# An antibody Fv against a Clostridium DUF2922 protein

The target was a DUF2922 family protein from Clostridium, or possibly one domain of it.

Target sequence: MSKTLVMNFLTDQGRRASIRFKEVKDTIDDLTIVSVMDTIIEKNIFGTSSGELKVKDSAQIIDTAVQEVTI

The site consisted mainly of strands, with a short loop, and the binder was an antibody Fv.

Starting design: VH: QVQLVQSGAEVKKPGASVKVSCKASGYTSIDANMNWMRQAPGQGLEWMGWIFPLTRKPTYADKFQGRVTFTLDTSISTAYMELSRLRSDDTAVYYCARQNLGADADQRFYWGQGTLVTVSS VL: DVVMTQSPLSLPVTLGQPASISCRSSQSLLDSYGNNELHWYLQKPGQSPQLLIYLASKRASGVPDRFSGSGSGTDFTLKISRVEAEDVGVYYCMQDAEVPLTFGQGTKLEIK

The two are predicted to dock like this:
């Protein structure tokens, strides 16, 4: 199983931006995600052509199951 | 539900400026842009830019850069668009439109009623 | 800039018959959130545009179920299953996936 964390932000220009982390732990909780998003904004290290990340908008965990098929 | 009420129609001479107001009421969130659009008579819609209320940072379409200014007066929930050095081809209906940006927003734009600006010699 | 091309530009329809309007974009309208940022508006004579369909396929509140939207990426369609007299006006597609925001040319729907 593979889980991807998607963190959605707005920039200081009012543009949408997302940061994705693949293969996150199954047990990651909402408070940890919020803290990560706050740190990303505070550290200001993910500057974009659309501006600096400013607002936490939403986050999702996408859970992908892979079933191998024998051919 | 967001409601947007714009200032009344204006008649201007070439070379003048116009300032259109847009007062917002109802539920508003920081996850939105206040857009400005225009529609010349018999023509389609044209985006002029937006202002992000949280930061008050405007984004202008290249065509209008240097002639248009977007501002906010948050004390009265009002956005303003000022267009300078008016030409006859600036005659149009000008709309404000609130753009919801949130990932779970179920409606993207709420439009004002429009403001006719006529530029005539 | 993302170019939005509508077809047809003029659409005469008999009352009660279906109508279909195409919108093509010069590039994909998937935004960083993973949504197709393509919206459909109806502008009735003398009115501001009113939202019909958002995010390619979702009906706005109060819009009859005879309106539907479909498509993904660069090709989008608005359908009206049975045209009524109140459906007359100009239909616009619009994208907000990229700056600048851009509109299609409009499709004028008329009852013939």
């Amino acid at each position: 199983m593979s889980k991807t964390l998607v963190m959605n932000f707005l920039t200081d220009q009012g543009r949408r931006a997302s940061i994705r982390f693949k293969e996150v732990k199954d047990t990651i909780d909402d408070l940890t995600i919020v803290s990560v998003m706050d740190t990303i904004i505070e550290k200001n290290i993910f500057g974009t052509s659309s501006g600096e990340l400013k607002v936490k908008d939403s986050a999702q965990i996408i859970d992908t199951a892979v079933q191998e098929v024998t051919i | 539900q967001v409601q947007l009420v714009q200032s009344g129609a204006e008649v201007k001479k070439p070379g003048a400026s116009v300032k259109v107001s847009c007062k917002a009421s109802g539920y508003t969130s920081i996850d939105a842009n206040m857009n400005w659009m225009r529609q010349a008579p018999g023509q389609g819609l044209e985006w002029m830019g937006w202002i992000f209320p949280l930061t008050r940072k405007p984004t202008y379409a290249d065509k209008f850069q240097g002639r248009v200014t977007f501002t906010l007066d948050t004390s009265i929930s009002t956005a303003y668009m000022e267009l300078s050095r008016l030409r006859s081809d600036d005659t149009a209906v000008y709309y404000c439109a609130r753009q919801n940006l949130g990932a779970d927003a179920d409606q993207r734009f709420y439009w004002g009623q429009g403001t006719l600006v006529t530029v005539s010699s | 800039d993302v170019v939005m091309t509508q077809s047809p530009l003029s659409l005469p329809v008999t009352l009660g018959q279906p109508a279909s309007i195409s919108c093509r974009s010069s590039q994909s309208l998937l935004d960083s959130y993973g949504n197709n940022e393509l919206h459909w508006y109806l502008q009735k004579p003398g009115q501001s545009p009113q939202l019909l369909i958002y995010l390619a396929s979702k009906r706005a509140s109060g819009v009859p179920d005879r309106f539907s939207g479909s498509g993904s990426g660069t090709d989008f369609t608005l359908k009206i299953s049975r045209v009524e007299a109140e459906d007359v006006g100009v239909y616009y597609c619009m994208q907000d996936a990229e700056v600048p925001l851009t509109f299609g040319q409009g499709t004028k729907l008329e009852i013939k």

Numbering is sequential along each chain. Binder residues are labelled heavy or light, and all others belong to the target. The site covered Asn8 to Ser18, including the loop at Asp12 and Gln13, along with Arg20 and much of the stretch from Lys54 to Gln60. The heavy chain initially lay around Leu10 and the loop, while the light chain met Asn8, Ser18 and Arg20. Both reached Arg16 and Asp57. However plausible, the structures and binding effects described here were computed, not measured.

1. Leucine in place of heavy Trp50, with aspartate in place of heavy Leu101, ranked worse than the starting design. The tryptophan had hydrogen-bonded to the Gln13 backbone and rested on Arg15, while the original leucine had covered Leu10 and Gly14. The variant could not be placed reliably, so lost nonpolar packing was only a likely explanation.

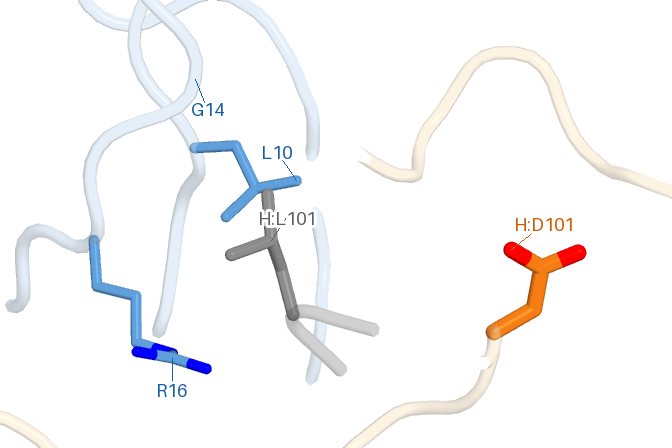
Aspartate in place of heavy Leu101, overlaid on the earlier pose near Leu10, Gly14 and Arg16, with the old side chain gray, the new one orange and target residues blue. Dashes in these pictures mark polar contacts in a single prediction; only those that persist from model to model count as bonds in the text.

2. Tyrosine in place of light Ser32 and leucine in place of light Asn36 underperformed in silico. The serine's backbone hydrogen bonds to Ser18 and Arg20 gave way to simple packing against Ser18, and neighbouring light Tyr33 lost its bond to the Phe9 backbone. Light position 36 had no lasting contact in either form. Either edit may have shifted this binder loop.

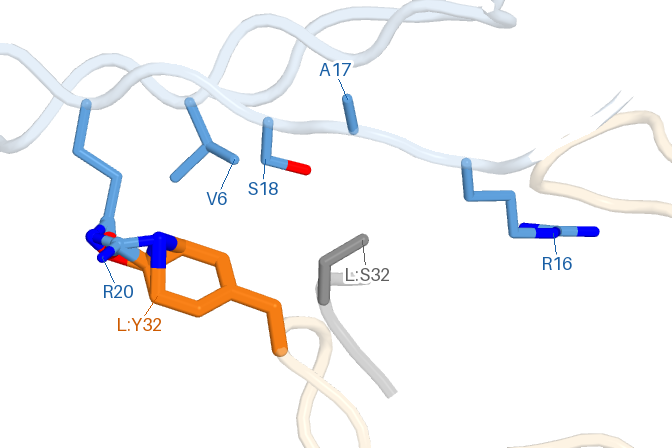
Tyrosine in place of light Ser32, with Arg16, Ser18 and Arg20.

3. With tyrosine in place of heavy Asp31 and glycine in place of heavy Leu54, the ranking was essentially unchanged. The tyrosine kept the Leu10 contact, removed a negative charge near Asp57, and reached Val55 and the Lys56 backbone. The glycine gave up a marginal contact with Val55. The starting design remained the current lead.

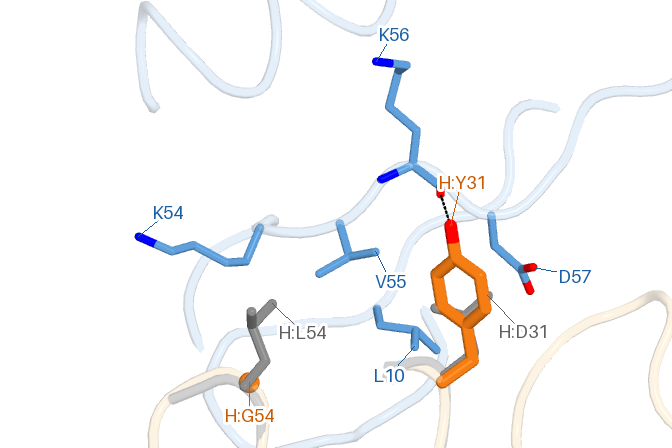
Tyrosine in place of heavy Asp31 and glycine in place of heavy Leu54, with Leu10, Val55, Lys56 and Asp57.

4. Glutamate in place of heavy Leu101, together with phenylalanine in place of light Tyr33, was predicted to bind far worse. No dependable pose emerged. Phenylalanine lacked the hydroxyl available for the tyrosine's bonds to Asp57 and the Phe9 backbone, and glutamate put a charge where leucine had met Leu10. Either could have been costly.

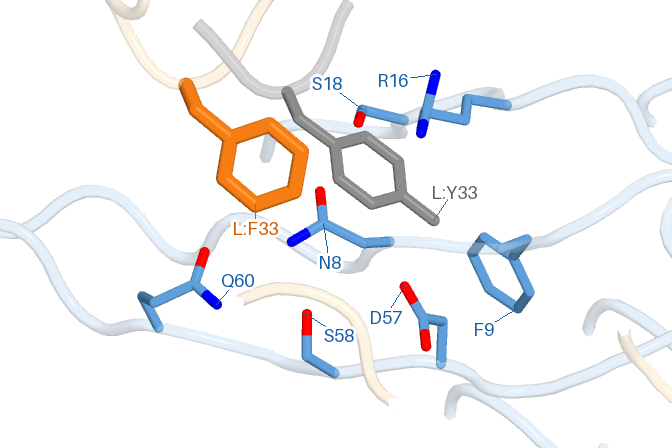
Phenylalanine in place of light Tyr33, overlaid on the earlier pose near Asn8, Phe9, Arg16 and Asp57.

5. Tyrosine in place of heavy Leu54 was predicted to stabilize the complex and became the current lead. Where leucine had only grazed Val55, the ring lay against both Lys54 and Val55, and heavy Ile30 and heavy Phe52 also gained contact with Val55. The larger side chain probably filled space at this edge of the site.

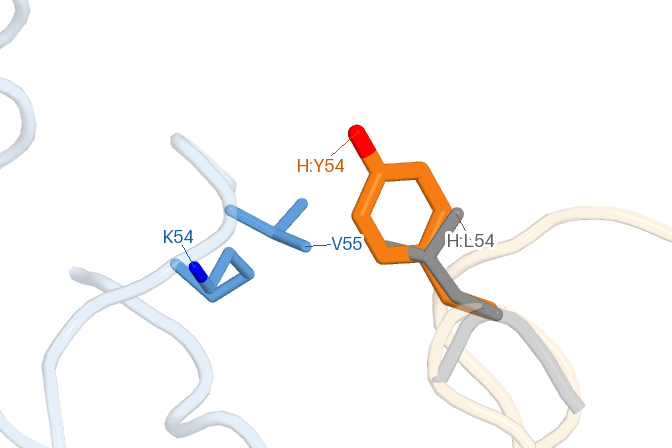
Tyrosine in place of heavy Leu54, with Lys54 and Val55.

6. Lysine in place of heavy Phe52 and aspartate in place of heavy Arg108 ranked far worse. The phenylalanine had spanned Leu10, Asp12, Gln13, Gly14 and Val55, while the arginine had sat near the like charge of Arg16. Losing the ring may have outweighed any electrostatic relief, but the variant had no reliable pose and neither edit was tried alone.

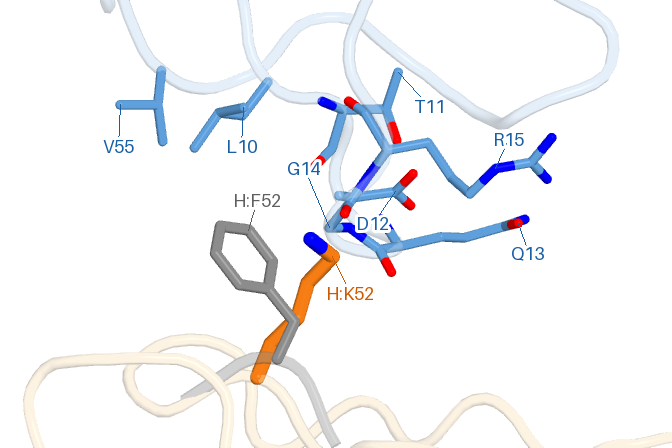
Lysine in place of heavy Phe52, overlaid on the earlier pose near Leu10, Asp12, Gln13 and Val55.

7. Tyrosine in place of heavy Asp31, this time alone, made no appreciable difference in silico and was not kept. It again added packing against Val55 and removed the charge beside Asp57. The contacts did not explain why these apparent gains brought no benefit.

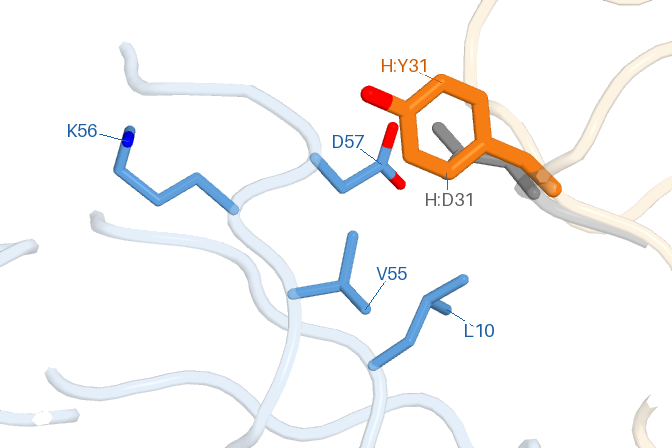
Tyrosine in place of heavy Asp31, with Leu10, Val55 and Asp57.

8. Glutamine in place of light Tyr33 was predicted to destabilize the complex. The tyrosine had nestled among Asn8, Arg16 and Asp57, hydrogen-bonding to Asp57 and the Phe9 backbone. Glutamine merely brushed Asn8, and light Ser32 lost its backbone bond to Ser18. A flexible amide apparently could not substitute for a ring with a polar tip.

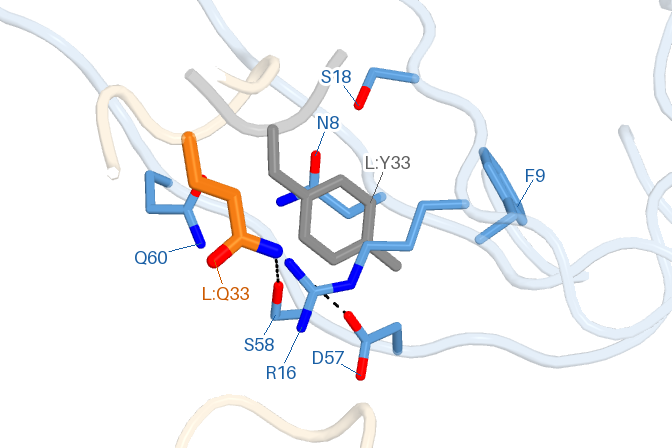
Glutamine in place of light Tyr33, with Asn8, Phe9, Arg16 and Asp57.

9. Arginine in place of heavy Thr55, combined with aspartate in place of heavy Thr59, underperformed by a wide margin in silico. Heavy Thr55 had touched Asp12 and bonded to its backbone, whereas heavy Thr59 had scarcely reached Gln13. The close fit at the target's loop may have been disrupted, though the modelled pose was too uncertain to tell.

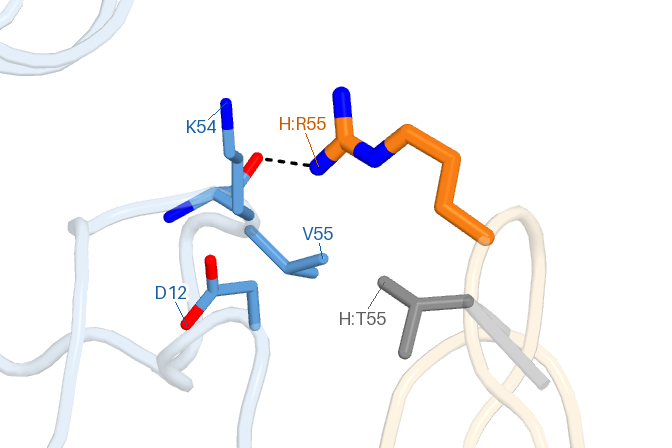
Arginine in place of heavy Thr55, with Asp12, Lys54 and Val55.

10. Lysine in place of heavy Ala103 outperformed the current lead in silico and replaced it. The backbone hydrogen bond to Asp57 persisted, and the longer side chain reached Gln60. Light Tyr33 lost its bond to Asp57 but gained packing against Phe9, and light Glu37 settled against Arg16. The added reach or these adjustments could have accounted for the gain.

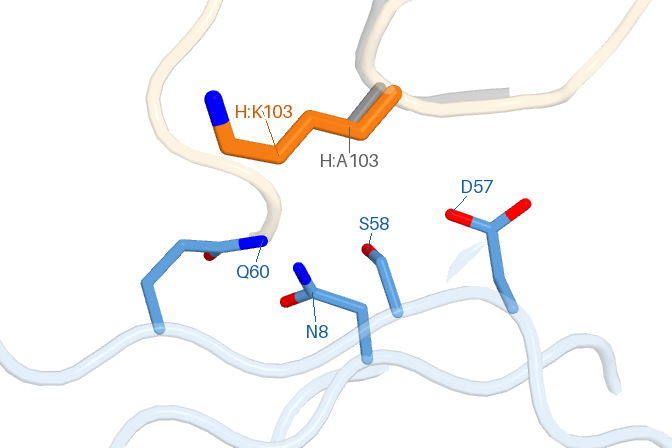
Lysine in place of heavy Ala103, with Asp57 and Gln60.

11. Glutamine in place of light Tyr33, repeated on the current lead, ranked far worse. Once more, the ring's contacts shrank to a faint touch on Asn8. Heavy Lys103 also left Gln60, heavy Leu101 left Gly14, and light Asp31 lost its salt bridge to Arg16, suggesting that the tyrosine helped to position both chains.

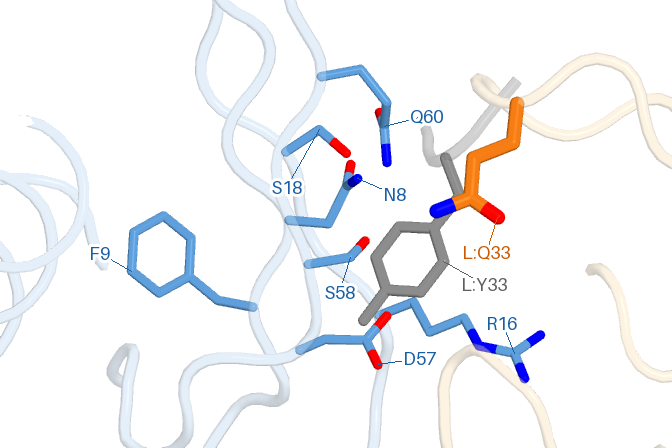
Glutamine in place of light Tyr33, with Asn8, Arg16, Asp57 and Gln60.

12. A design with leucine in place of heavy Pro53 and aspartate in place of light Asn35 was predicted to bind better, and both edits were carried forward. Neither original residue had held a steady contact, nor did the leucine. The aspartate joined light Asp31 and light Glu37 in salt bridges to Arg16. Heavy Gly102 gained a backbone bond to Arg16 and light Tyr33 recovered its bond to Asp57, although the packing gained in trial 10 disappeared. The extra charge pairing was a plausible cause, but an indirect effect of replacing the proline could not be excluded.

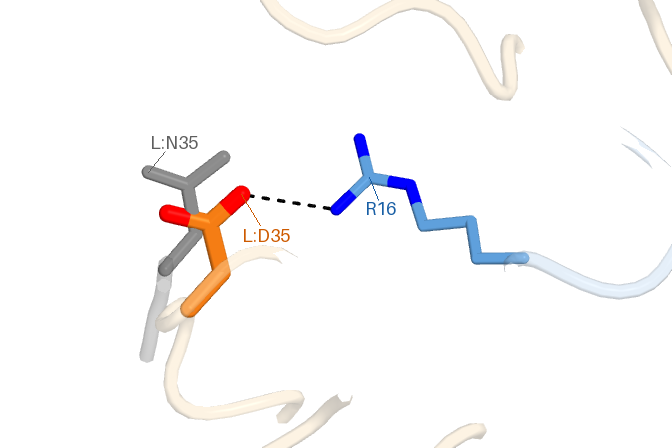
Aspartate in place of light Asn35, with Arg16.

13. Asparagine in place of heavy Thr59 ranked about level with the current lead and was not retained. Only a glancing contact with Gln13 was lost, which probably had contributed little.

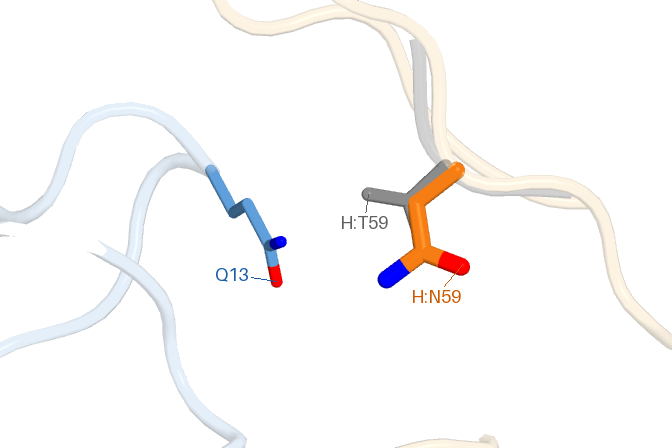
Asparagine in place of heavy Thr59, with Gln13.

14. With arginine in place of light Tyr33, predicted binding was worse. The arginine formed a salt bridge with Asp57, but gave up the Asn8 and Phe9 contacts and brought positive charge against Arg16. Arg16 also lost its links to light Asp31 and heavy Gly102. The new ion pair seemingly did not repay that disturbance.

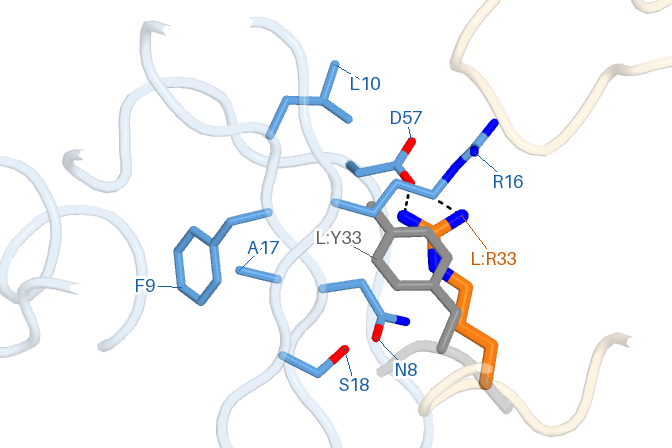
Arginine in place of light Tyr33, with Asn8, Phe9, Arg16 and Asp57.

15. Alanine in place of heavy Lys103 and tyrosine in place of light Ser32 were predicted to destabilize the complex greatly. Alanine kept the backbone bond to Asp57. The tyrosine leaned on Asn8, Arg16 and Ser18 but made none of the serine's hydrogen bonds to Ser18 and Arg20. Both edits may have hurt, since one reversed an earlier gain and the other removed strand contacts, as in trial 2.

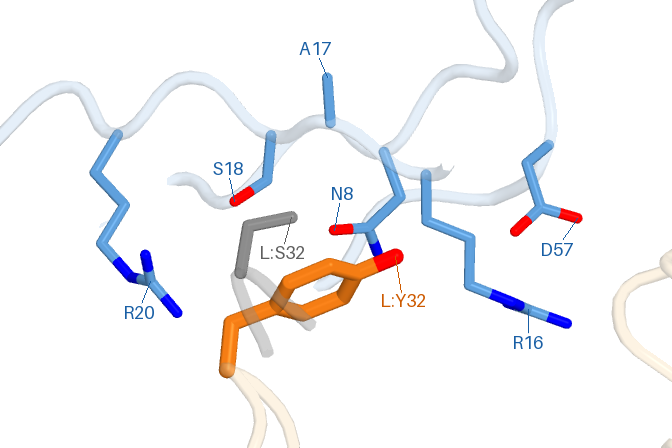
Tyrosine in place of light Ser32, with Asn8, Arg16, Ser18 and Arg20.

16. Arginine in place of heavy Thr55 and glutamine in place of heavy Leu101 ranked worse. The arginine touched Asp12 without forming a salt bridge and lost the threonine's bond to its backbone. Glutamine stayed against Leu10 and exchanged packing on Gly14 for a hydrogen bond to that residue's backbone. The new bond apparently did not compensate, though the two edits' effects could not be separated.

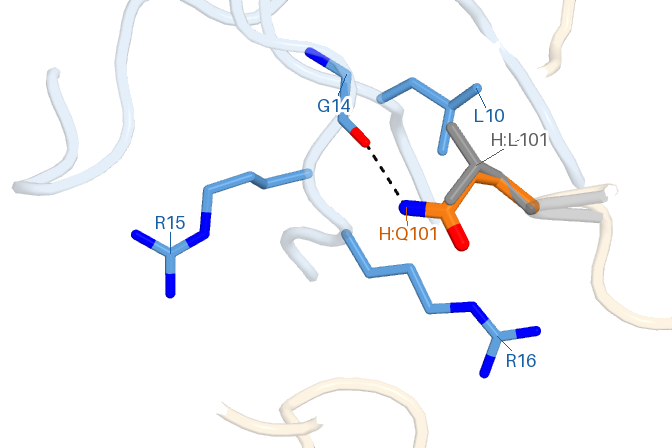
Glutamine in place of heavy Leu101, with Leu10, Gly14 and Arg16.

The best design overall came from trial 12 and ranked far better than the start. It carried leucine in place of heavy Pro53, tyrosine in place of heavy Leu54, lysine in place of heavy Ala103 and aspartate in place of light Asn35, and its interface was predicted with confidence.

Final design: VH: QVQLVQSGAEVKKPGASVKVSCKASGYTSIDANMNWMRQAPGQGLEWMGWIFLYTRKPTYADKFQGRVTFTLDTSISTAYMELSRLRSDDTAVYYCARQNLGKDADQRFYWGQGTLVTVSS VL: DVVMTQSPLSLPVTLGQPASISCRSSQSLLDSYGDNELHWYLQKPGQSPQLLIYLASKRASGVPDRFSGSGSGTDFTLKISRVEAEDVGVYYCMQDAEVPLTFGQGTKLEIK

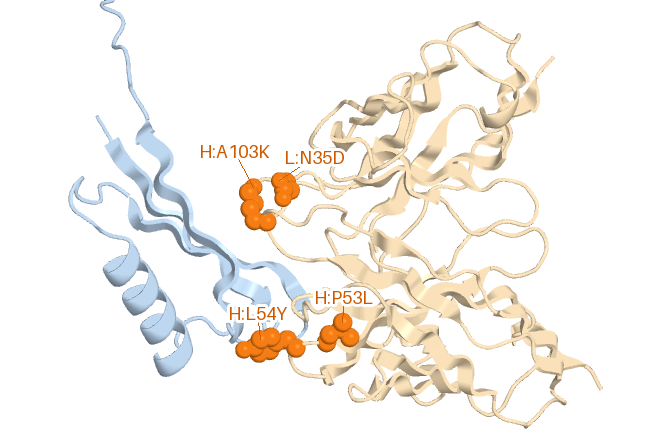
The whole final complex, with the target pale blue, the binder pale orange and side chains that differ from the start as orange spheres.

The predictions favored tyrosine at light 33, between Asn8, Arg16 and Asp57, another tyrosine at heavy 54 against Lys54 and Val55, and lysine over alanine at heavy 103. Single edits supported each of these. Paired edits pointed less firmly to an acidic cluster around Arg16, with light 35 joining light 31 and 37, and to a small serine at light 32 bonding along the target strand. Around Leu10 and the loop, they favored keeping aromatic rings at heavy 50 and 52, threonine at heavy 55 and leucine at heavy 101.

Tyrosine at heavy 31 and asparagine at heavy 59 offered no computed advantage. The changes to avoid were glutamine or arginine at light 33 and, more tentatively, bulk at light 32, arginine at heavy 55, and charged or polar side chains at heavy 52 and 101, where the predictions favored nonpolar cover over Leu10.